Engineer: The target is a DUF2188 domain-containing protein from Candidatus Peregrinibacteria: MWFKCTPQRFVSHRKHDDKWIVKLAGAQRAAAVTEKKVDAVDIGRDIARRNKEELVIKDMKGRIQQKDSYGHDPRNISG

The starting antibody Fv, numbered sequentially along each chain, is: VH: EVQLVESGGGLIQPGGSLRLSCVVSGFTSGLLPMSWIRQAPGKGLEWVSVIFYDGETEYADSVKGRFTISRDSSQNTLYLQMNSLRAEDTAVYYCARGFHSPSAWGQGTLVTVSS VL: DIQMTQSPSPLSASVGDRVTITCQASQDISYYLNWYQQKPGKAPKLLIHDTNTLEAGVPSRFSGSGSGTDFTFTISSLQPEDIATYYCQQGKNLPFTFGGGTKVEIK

Computed backbone of the complex, before any changes:
Amino acid sequence: MWFKCTPQRFVSHRKHDDKWIVKLAGAQRAAAVTEKKVDAVDIGRDIARRNKEELVIKDMKGRIQQKDSYGHDPRNISG
Amino acid sequence: EVQLVESGGGLIQPGGSLRLSCVVSGFTSGLLPMSWIRQAPGKGLEWVSVIFYDGETEYADSVKGRFTISRDSSQNTLYLQMNSLRAEDTAVYYCARGFHSPSAWGQGTLVTVSS
Amino acid sequence: DIQMTQSPSPLSASVGDRVTITCQASQDISYYLNWYQQKPGKAPKLLIHDTNTLEAGVPSRFSGSGSGTDFTFTISSLQPEDIATYYCQQGKNLPFTFGGGTKVEIK
């Protein structure tokens, strides 16, 4: 069985410097590095909406806390 | 530690123009969404505009066509160009980091539109 | 537009009281609900994002709950420094909208 996988964008904690990382699965570079989780989640949502990705939010221990799929309207804006 | 400082507010007559600035300092990597949010004296909060990581913009209907959000090539300074100002635009204007969950806010700059 | 209705407004309580503020959205906003504290002459401060996630440095007496259209903000034991106006805000759909605010005062 094959399906085209939705790209996954991760929000995760980087232990060595206590930062939050927004990174597409398999990418070499993070799209953003922030001090606060809220900021990483915020920009991660905008990127995932624009690019029709699944956003995967991890906790401090790397466990998945939330997944959100953004597969149609990037910003869900009417008008 | 992120700091946001607004400037450019003042007293202006209806139909006039003002340009607000927001200088952002502190650690960051990547382009974060930036928003303008306003509060009329004694009233609640109203979202005004956003610029996204890719440079796209959105506006509240009440300001669309009159206000323009932008930022400089260094991405350190956010602007709000306000044209055709009306009495109902009177408010403290805040810049904020973020869009879905504005997390850091400046102290605000007052715009008063009165004849 | 998604309308956000807060209650009560205003609210008077004594130090040590449990304070509850509700916020109702006119449409389903899932868990995209934030709470802010604003003291006179100051900018709003984000306390809770995404329903129930406390910002760093926010005292544990603050909490949030809910989903869909009905959300609750609670101060488990009101302190004198909690005198402020509290706002909810939905982050689901543009335009992002705020509740009308709840001014919390000491009796």
């Amino acid at each position: 069985m094959w399906f085209k996988c939705t790209p996954q964008r991760f929000v995760s904690h980087r232990k060595h410097d206590d930062k939050w990382i927004v990174k597409l699965a398999g990418a070499q570079r993070a799209a953003a590095v922030t001090e606060k989780k809220v900021d990483a989640v915020d920009i991660g949502r905008d990127i995932a909406r624009r690019n029709k990705e699944e956003l995967v939010i991890k906790d401090m221990k790397g466990r998945i806390q939330q997944k959100d799929s953004y597969g149609h309207d990037p910003r869900n804006i009417s008008g | 530690e992120v700091q946001l400082v607004e400037s450019g507010g003042g007293l202006i007559q209806p139909g006039g123009s003002l340009r607000l600035s927001c200088v952002v300092s502190g650690f960051t990597s990547g382009l974060l969404p930036m928003s303008w949010i306003r509060q009329a004296p004694g009233k609640g909060l109203e979202w005004v505009s956003v610029i996204f990581y890719d440079g796209e913009t959105e506006y509240a209907d009440s300001v669309k066509g009159r206000f323009t959000i932008s930022r400089d090539s260094s991405q350190n300074t956010l602007y709000l160009q306000m044209n055709s100002l009306r009495a109902e635009d009177t408010a403290v204007y805040y810049c904020a980091r973020g869009f879905h969950s504005p997390s850091a806010w400046g102290q605000g700059t007052l715009v008063t539109v009165s004849s | 537009d998604i309308q956000m209705t807060q209650s009560p407004s205003p609210l008077s309580a004594s130090v040590g009281d449990r304070v509850t503020i509700t916020c109702q959205a006119s449409q389903d906003i899932s868990y995209y609900l934030n709470w802010y504290q604003q003291k006179p002459g100051k900018a709003p401060k984000l306390l809770i994002h995404d329903t129930n996630t406390l910002e760093a440095g926010v005292p544990s007496r603050f909490s949030g709950s809910g989903s869909g259209t009905d959300f609750t903000f609670t101060i488990s034991s009101l302190q004198p420094e909690d005198i402020a106006t509290y706002y909810c805000q939905q982050g689901k759909n543009l335009p992002f909208t705020f509740g009308g605010g709840t001014k919390v005062e000491i009796k």

Where does it sit?

Analyst: Mainly along a target helix that presents nonpolar V38, I43 and I47, acidic D39, D42 and D46, and basic R45, R49 and R50. The heavy-chain loops follow this helix, while the light chain also reaches a neighbouring strand at Q66 and D68. All structures and binding effects here are computed and would need experiments to confirm them.

Engineer: Tell me whether heavy-chain F52Y with light-chain Y31G makes binding better or worse.

Analyst: Worse, by prediction. Heavy-chain 52, in CDR-H2, rests against target D46 with either ring. Light-chain Y31, in CDR-L1, hydrogen-bonds to target R45 and D68 and lies against Q66 and D68, and glycine gives all that up. That is the likelier cause, though the swaps come together.

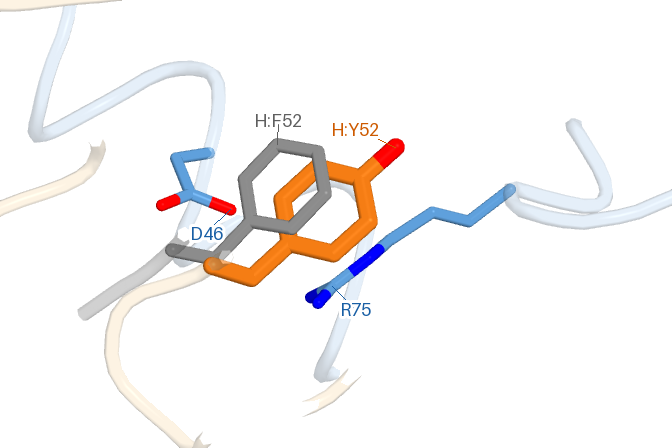
Heavy-chain F52Y near target D46 and R75, with the old side chain gray, the new one orange and target residues blue. Dashes in these pictures mark polar contacts in a single prediction; a bond that most other predictions lack is treated as absent in the text.

Engineer: Does light-chain Y32R strengthen the hold on the target?

Analyst: Yes, predicted binding strengthens, making this the best design so far. The CDR-L1 tyrosine lies against target R45 and hydrogen-bonds to Y70. Arginine keeps the R45 contact but loses the bond and brings like charges together, so the local contacts don't explain the gain. Elsewhere, heavy-chain L31 and L32 gain packing on target I43 and D39 respectively, in place of heavy-chain P33 and R97.

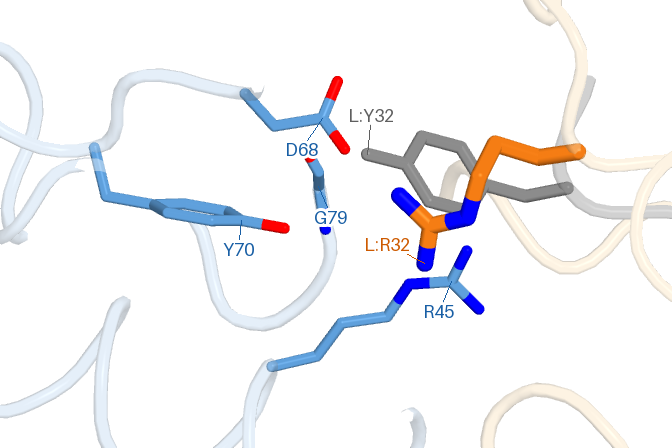
Light-chain Y32R with target R45, D68, Y70 and G79.

Engineer: Weaker or stronger with heavy-chain D54G and G98S?

Analyst: Weaker, in the model. Glycine at heavy-chain 54 removes a CDR-H2 salt bridge to target R50. Serine at 98, in CDR-H3, adds a hydrogen bond to target D39 and contact with D42, which glycine only grazes. Those additions may not repay the lost charge pair, especially as heavy-chain L31, L32 and F52 also lose some packing.

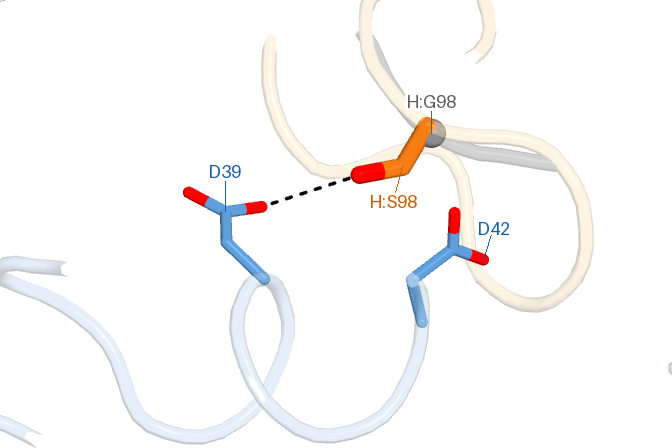
Heavy-chain G98S with target D39 and D42.

Engineer: Is binding preserved with heavy-chain F52Y and light-chain K92H?

Analyst: No, it is predicted to fall sharply. In the best design so far, heavy-chain F52 touches target D46, R50 and I77, and tyrosine loses I77. Light-chain K92, in CDR-L3, has no lasting contact, and histidine merely brushes I77. These small changes don't account for so large a drop.

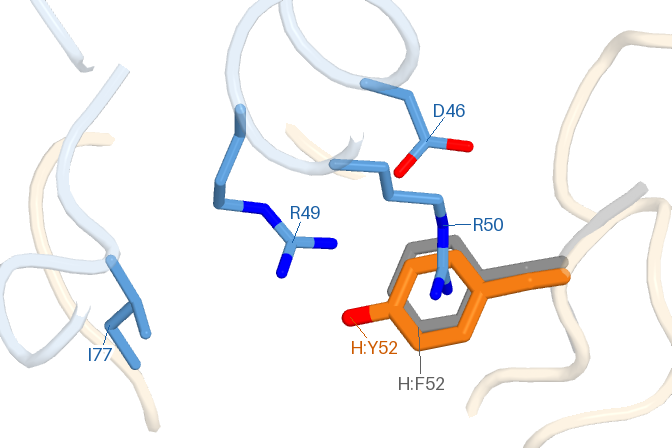
Heavy-chain F52Y with target D46, R49, R50 and I77.

Engineer: Do light-chain L94M and F96I leave binding better or worse?

Analyst: Better, the prediction says, and both carry forward. In CDR-L3, methionine keeps leucine's nonpolar contact with target I77, while the backbone hydrogen bond to S78 disappears. Neither residue at light-chain 96 steadily touches the target. The loop may settle more comfortably, but the contacts show no clear reason, and neither swap can take the credit alone.

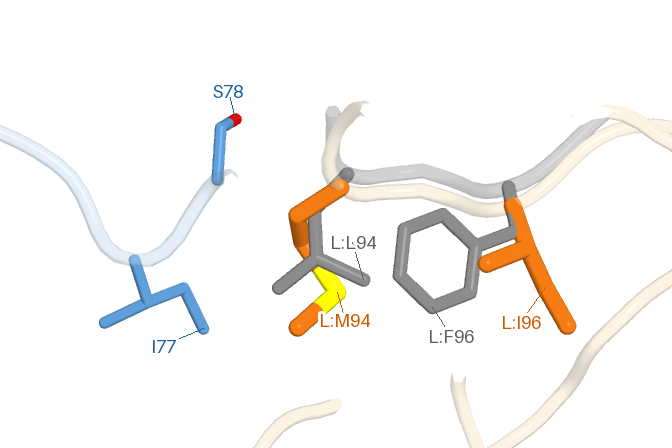
Light-chain L94M and F96I with target I77 and S78.

Engineer: Do heavy-chain L32D and light-chain Y31H strengthen binding?

Analyst: No, computed binding gets much weaker, and the pose shifts. Heavy-chain L32, in CDR-H1, sits against target D39 and I43. Aspartate still touches I43 but puts a negative charge beside D39, which probably repels it. Histidine at light-chain 31 hydrogen-bonds to target R45 and Q66 but loses tyrosine's hold on D68. Either swap could contribute.

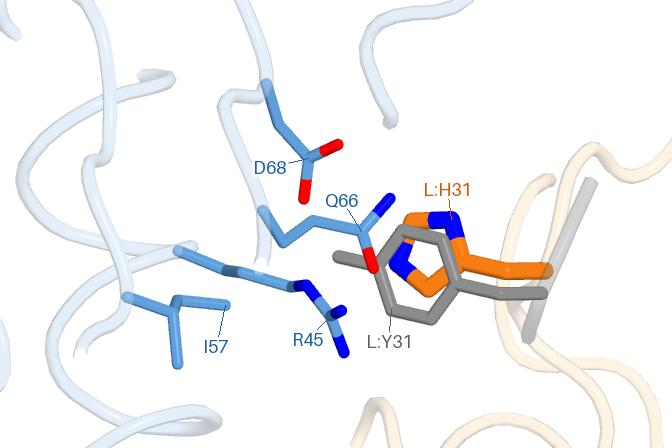
Light-chain Y31H with target R45, I57, Q66 and D68.

Engineer: Weaker or stronger with light-chain Y31A alone?

Analyst: Weaker, as modelled. Alanine only skims target Q66, and tyrosine's hydrogen bonds to R45 and D68 vanish. Light-chain R32 picks up a salt bridge to D68, apparently without making up the loss. This trial isolates the tyrosine's value.

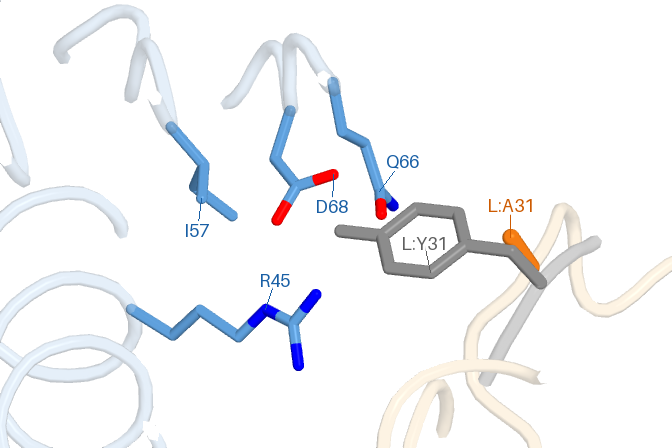
Light-chain Y31A with target R45, I57, Q66 and D68.

Engineer: Is binding preserved in the light-chain Y31F variant?

Analyst: No, predicted binding is reduced. Phenylalanine lacks only the hydroxyl, yet loses both the hydrogen bonds and the steady packing, while light-chain R32 again pairs with target D68. I infer that the hydroxyl helps anchor the ring on this polar patch.

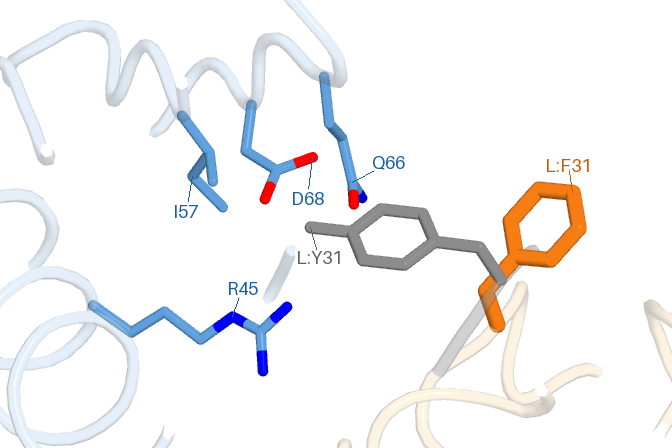
Light-chain Y31F with target R45, I57, Q66 and D68.

Engineer: Tell me how heavy-chain D54K with light-chain R32T compares with the best design so far.

Analyst: It is predicted to bind worse. Lysine replaces the acid paired with target R50 by a like charge and makes no lasting contact. Threonine still touches target R45, without arginine's charge. Light-chain S30 gains a hydrogen bond to target D68, but light-chain Y31 loses its bonds to R45 and D68. Those losses and the broken salt bridge are both plausible causes.

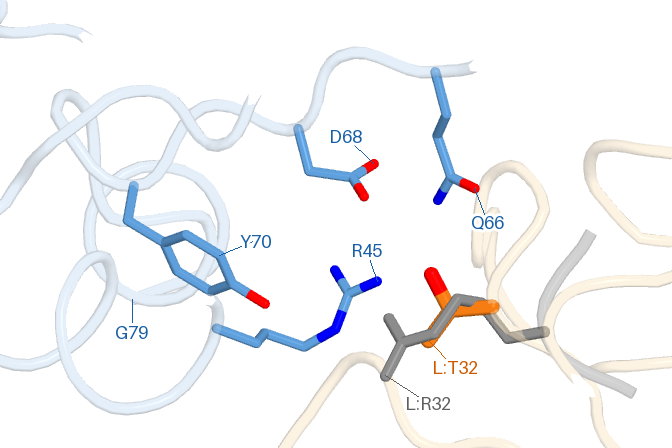
Light-chain R32T with target R45, Q66, D68, Y70 and G79.

Engineer: Do heavy-chain H100E and light-chain N93S tighten the hold?

Analyst: No, the modelled hold is far weaker. Heavy-chain H100, in CDR-H3, nestles against target D42 and R45 and hydrogen-bonds to D46. Glutamate keeps the backbone bond to D42 and gains salt bridges to R45 and R49, but loses the D42 packing and D46 bond. An acid may fit poorly so near those aspartates, despite the new charge pairs. Light-chain N93S removes only a faint touch on target S78.

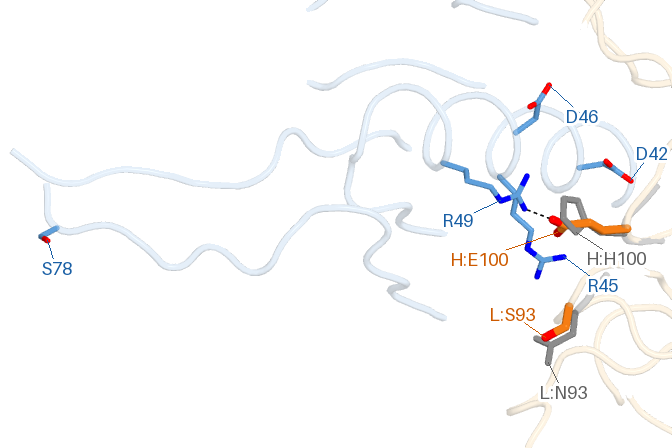
Heavy-chain H100E and light-chain N93S with target D42, R45, D46, R49 and S78.

Engineer: Weaker or stronger with heavy-chain G98R and S103L?

Analyst: Much weaker, by prediction. Arginine reaches beyond glycine to touch target V38 and D42 and form a salt bridge with D39. Leucine, though, loses serine's V38 contact and hydrogen bond to D39. The pose shifts, heavy-chain E56 loses its salt bridge to target R50, and heavy-chain D54 nears the like-charged D46. The added bulk in CDR-H3 may push the antibody out of place.

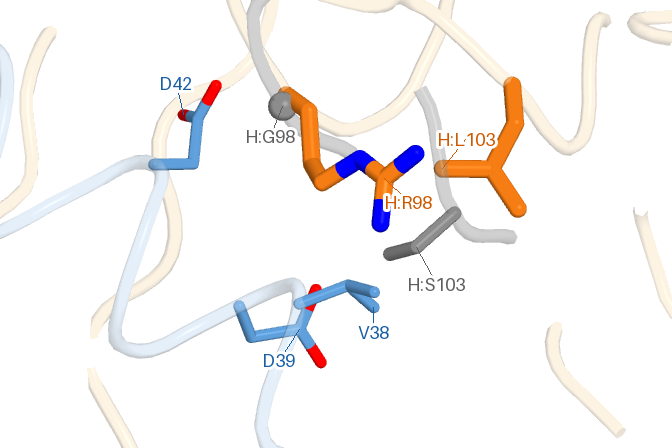
Heavy-chain G98R and S103L with target V38, D39 and D42.

Engineer: Does binding survive heavy-chain F99Y with light-chain Y31S?

Analyst: It is expected to weaken. Heavy-chain 99 bonds to target D42 through its backbone with either ring. Serine at light-chain 31 hydrogen-bonds to target Q66 but loses R45 and D68, even as light-chain R32 pairs with D68. That suggests a hydroxyl also needs tyrosine's reach.

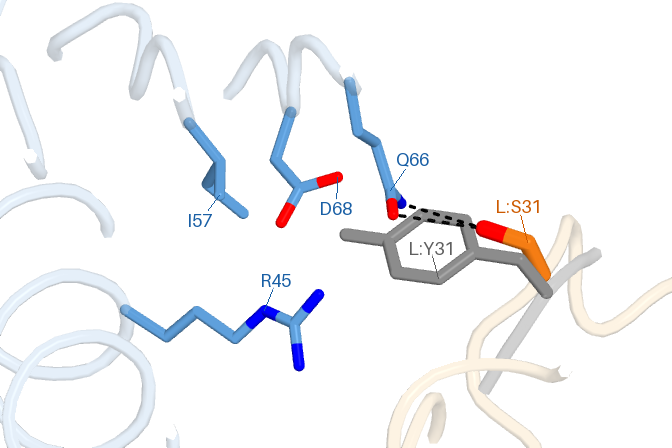
Light-chain Y31S with target R45, I57, Q66 and D68.

Engineer: Better or worse with heavy-chain H100K and S103Y?

Analyst: Far worse in the prediction, which finds no reliable placement for the antibody, so I can't describe new contacts. The swaps replace the histidine that meets target D42, R45 and D46 and the serine that meets V38 and D39. Disturbing both CDR-H3 footholds may be too much, but their effects can't be separated.

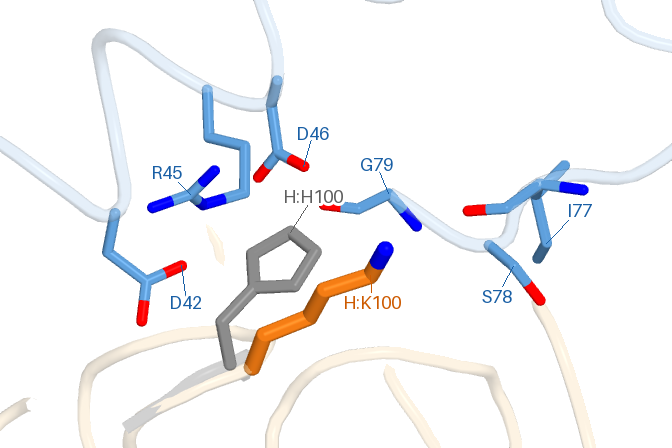
Heavy-chain H100K, laid onto the earlier design's pose, with target D42, R45, D46 and I77.

Engineer: Do heavy-chain L32I and light-chain T53N strengthen binding?

Analyst: Yes, computed binding improves, and both join the best design so far. Isoleucine keeps leucine's packing on target D39 and I43 and stays nonpolar. In CDR-L2, threonine hardly reaches target Q65, whereas asparagine's amide can hydrogen-bond to it, and that bond appears. It is a plausible source of the gain, though neither swap is tested alone.

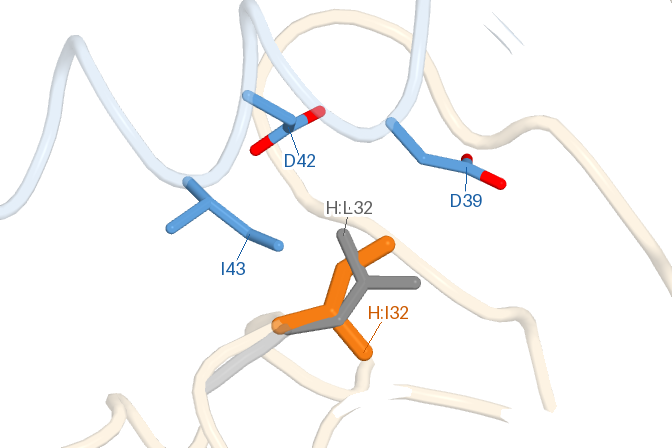
Heavy-chain L32I with target D39, D42 and I43.

Engineer: Weaker or stronger with heavy-chain F99V and light-chain Y31F?

Analyst: Far weaker, as predicted. Valine keeps the backbone bond to target D42. Phenylalanine touches target Q66 but forfeits tyrosine's hydrogen bonds, and light-chain R32 gains bonds to D68 and Y70. Heavy-chain L31 and I32 lose contact with target I43 and D39 respectively. The drop exceeds that of light-chain Y31F alone in an earlier design, so the heavy-chain F99 ring may help support its loop.

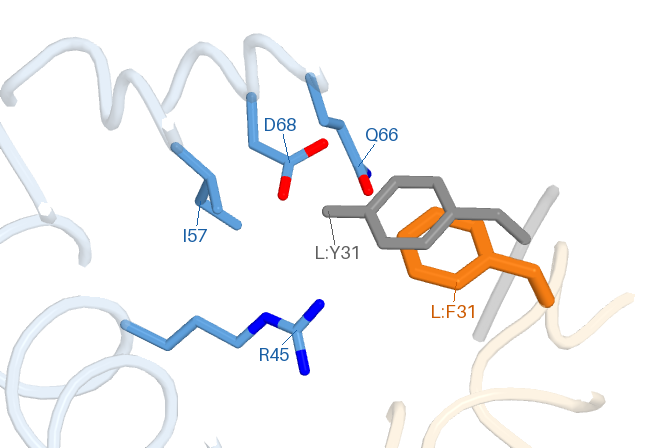
Light-chain Y31F with target R45, I57, Q66 and D68.

Engineer: Which design comes out best overall?

Analyst: The one carrying heavy-chain L32I and light-chain Y32R, T53N, L94M and F96I. It is predicted to bind far better than the start, with a confidently modelled interface. Its sequence is: VH: EVQLVESGGGLIQPGGSLRLSCVVSGFTSGLIPMSWIRQAPGKGLEWVSVIFYDGETEYADSVKGRFTISRDSSQNTLYLQMNSLRAEDTAVYYCARGFHSPSAWGQGTLVTVSS VL: DIQMTQSPSPLSASVGDRVTITCQASQDISYRLNWYQQKPGKAPKLLIHDTNNLEAGVPSRFSGSGSGTDFTFTISSLQPEDIATYYCQQGKNMPITFGGGTKVEIK

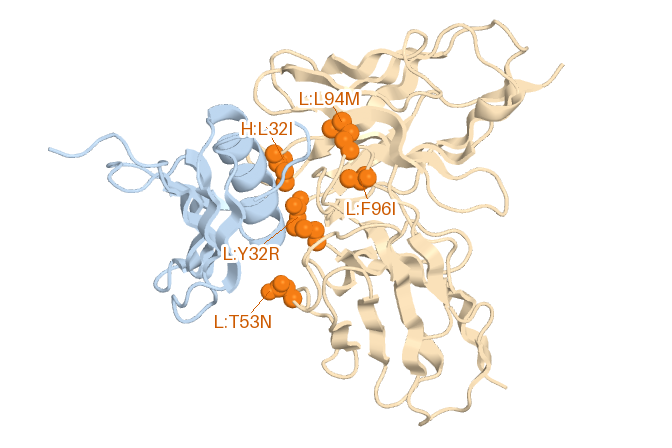
The whole final complex, with the target pale blue, the binder pale orange and side chains that differ from the start as orange spheres.

Engineer: What does this target want from a binder?

Analyst: The predictions favor tyrosine at light-chain 31, its ring against target Q66 and D68 and its hydroxyl available to R45 and D68. Along the helix, they favor keeping heavy-chain H100 against target D42, R45 and D46, a small polar heavy-chain S103 and a basic R97 at target D39, and CDR-H3 backbone bonds to D42. Acidic heavy-chain D54 and E56 suit target R50 and R49, while nonpolar heavy-chain 31 and 32 suit I43.

Arginine at light-chain 32 is favored over tyrosine for unclear reasons. Asparagine at light-chain 53, facing target Q65, and methionine and isoleucine at light-chain 94 and 96 have support only from paired swaps.

The clearest thing to avoid is replacing light-chain Y31. Paired trials also argue against an acid at heavy-chain 32, tyrosine at 52, losing the acid at 54, glutamate or lysine at 100, and bulk at 98 and 103. In these predictions, a new salt bridge is no guarantee of improvement when it comes at the cost of established hydrogen bonds and packing.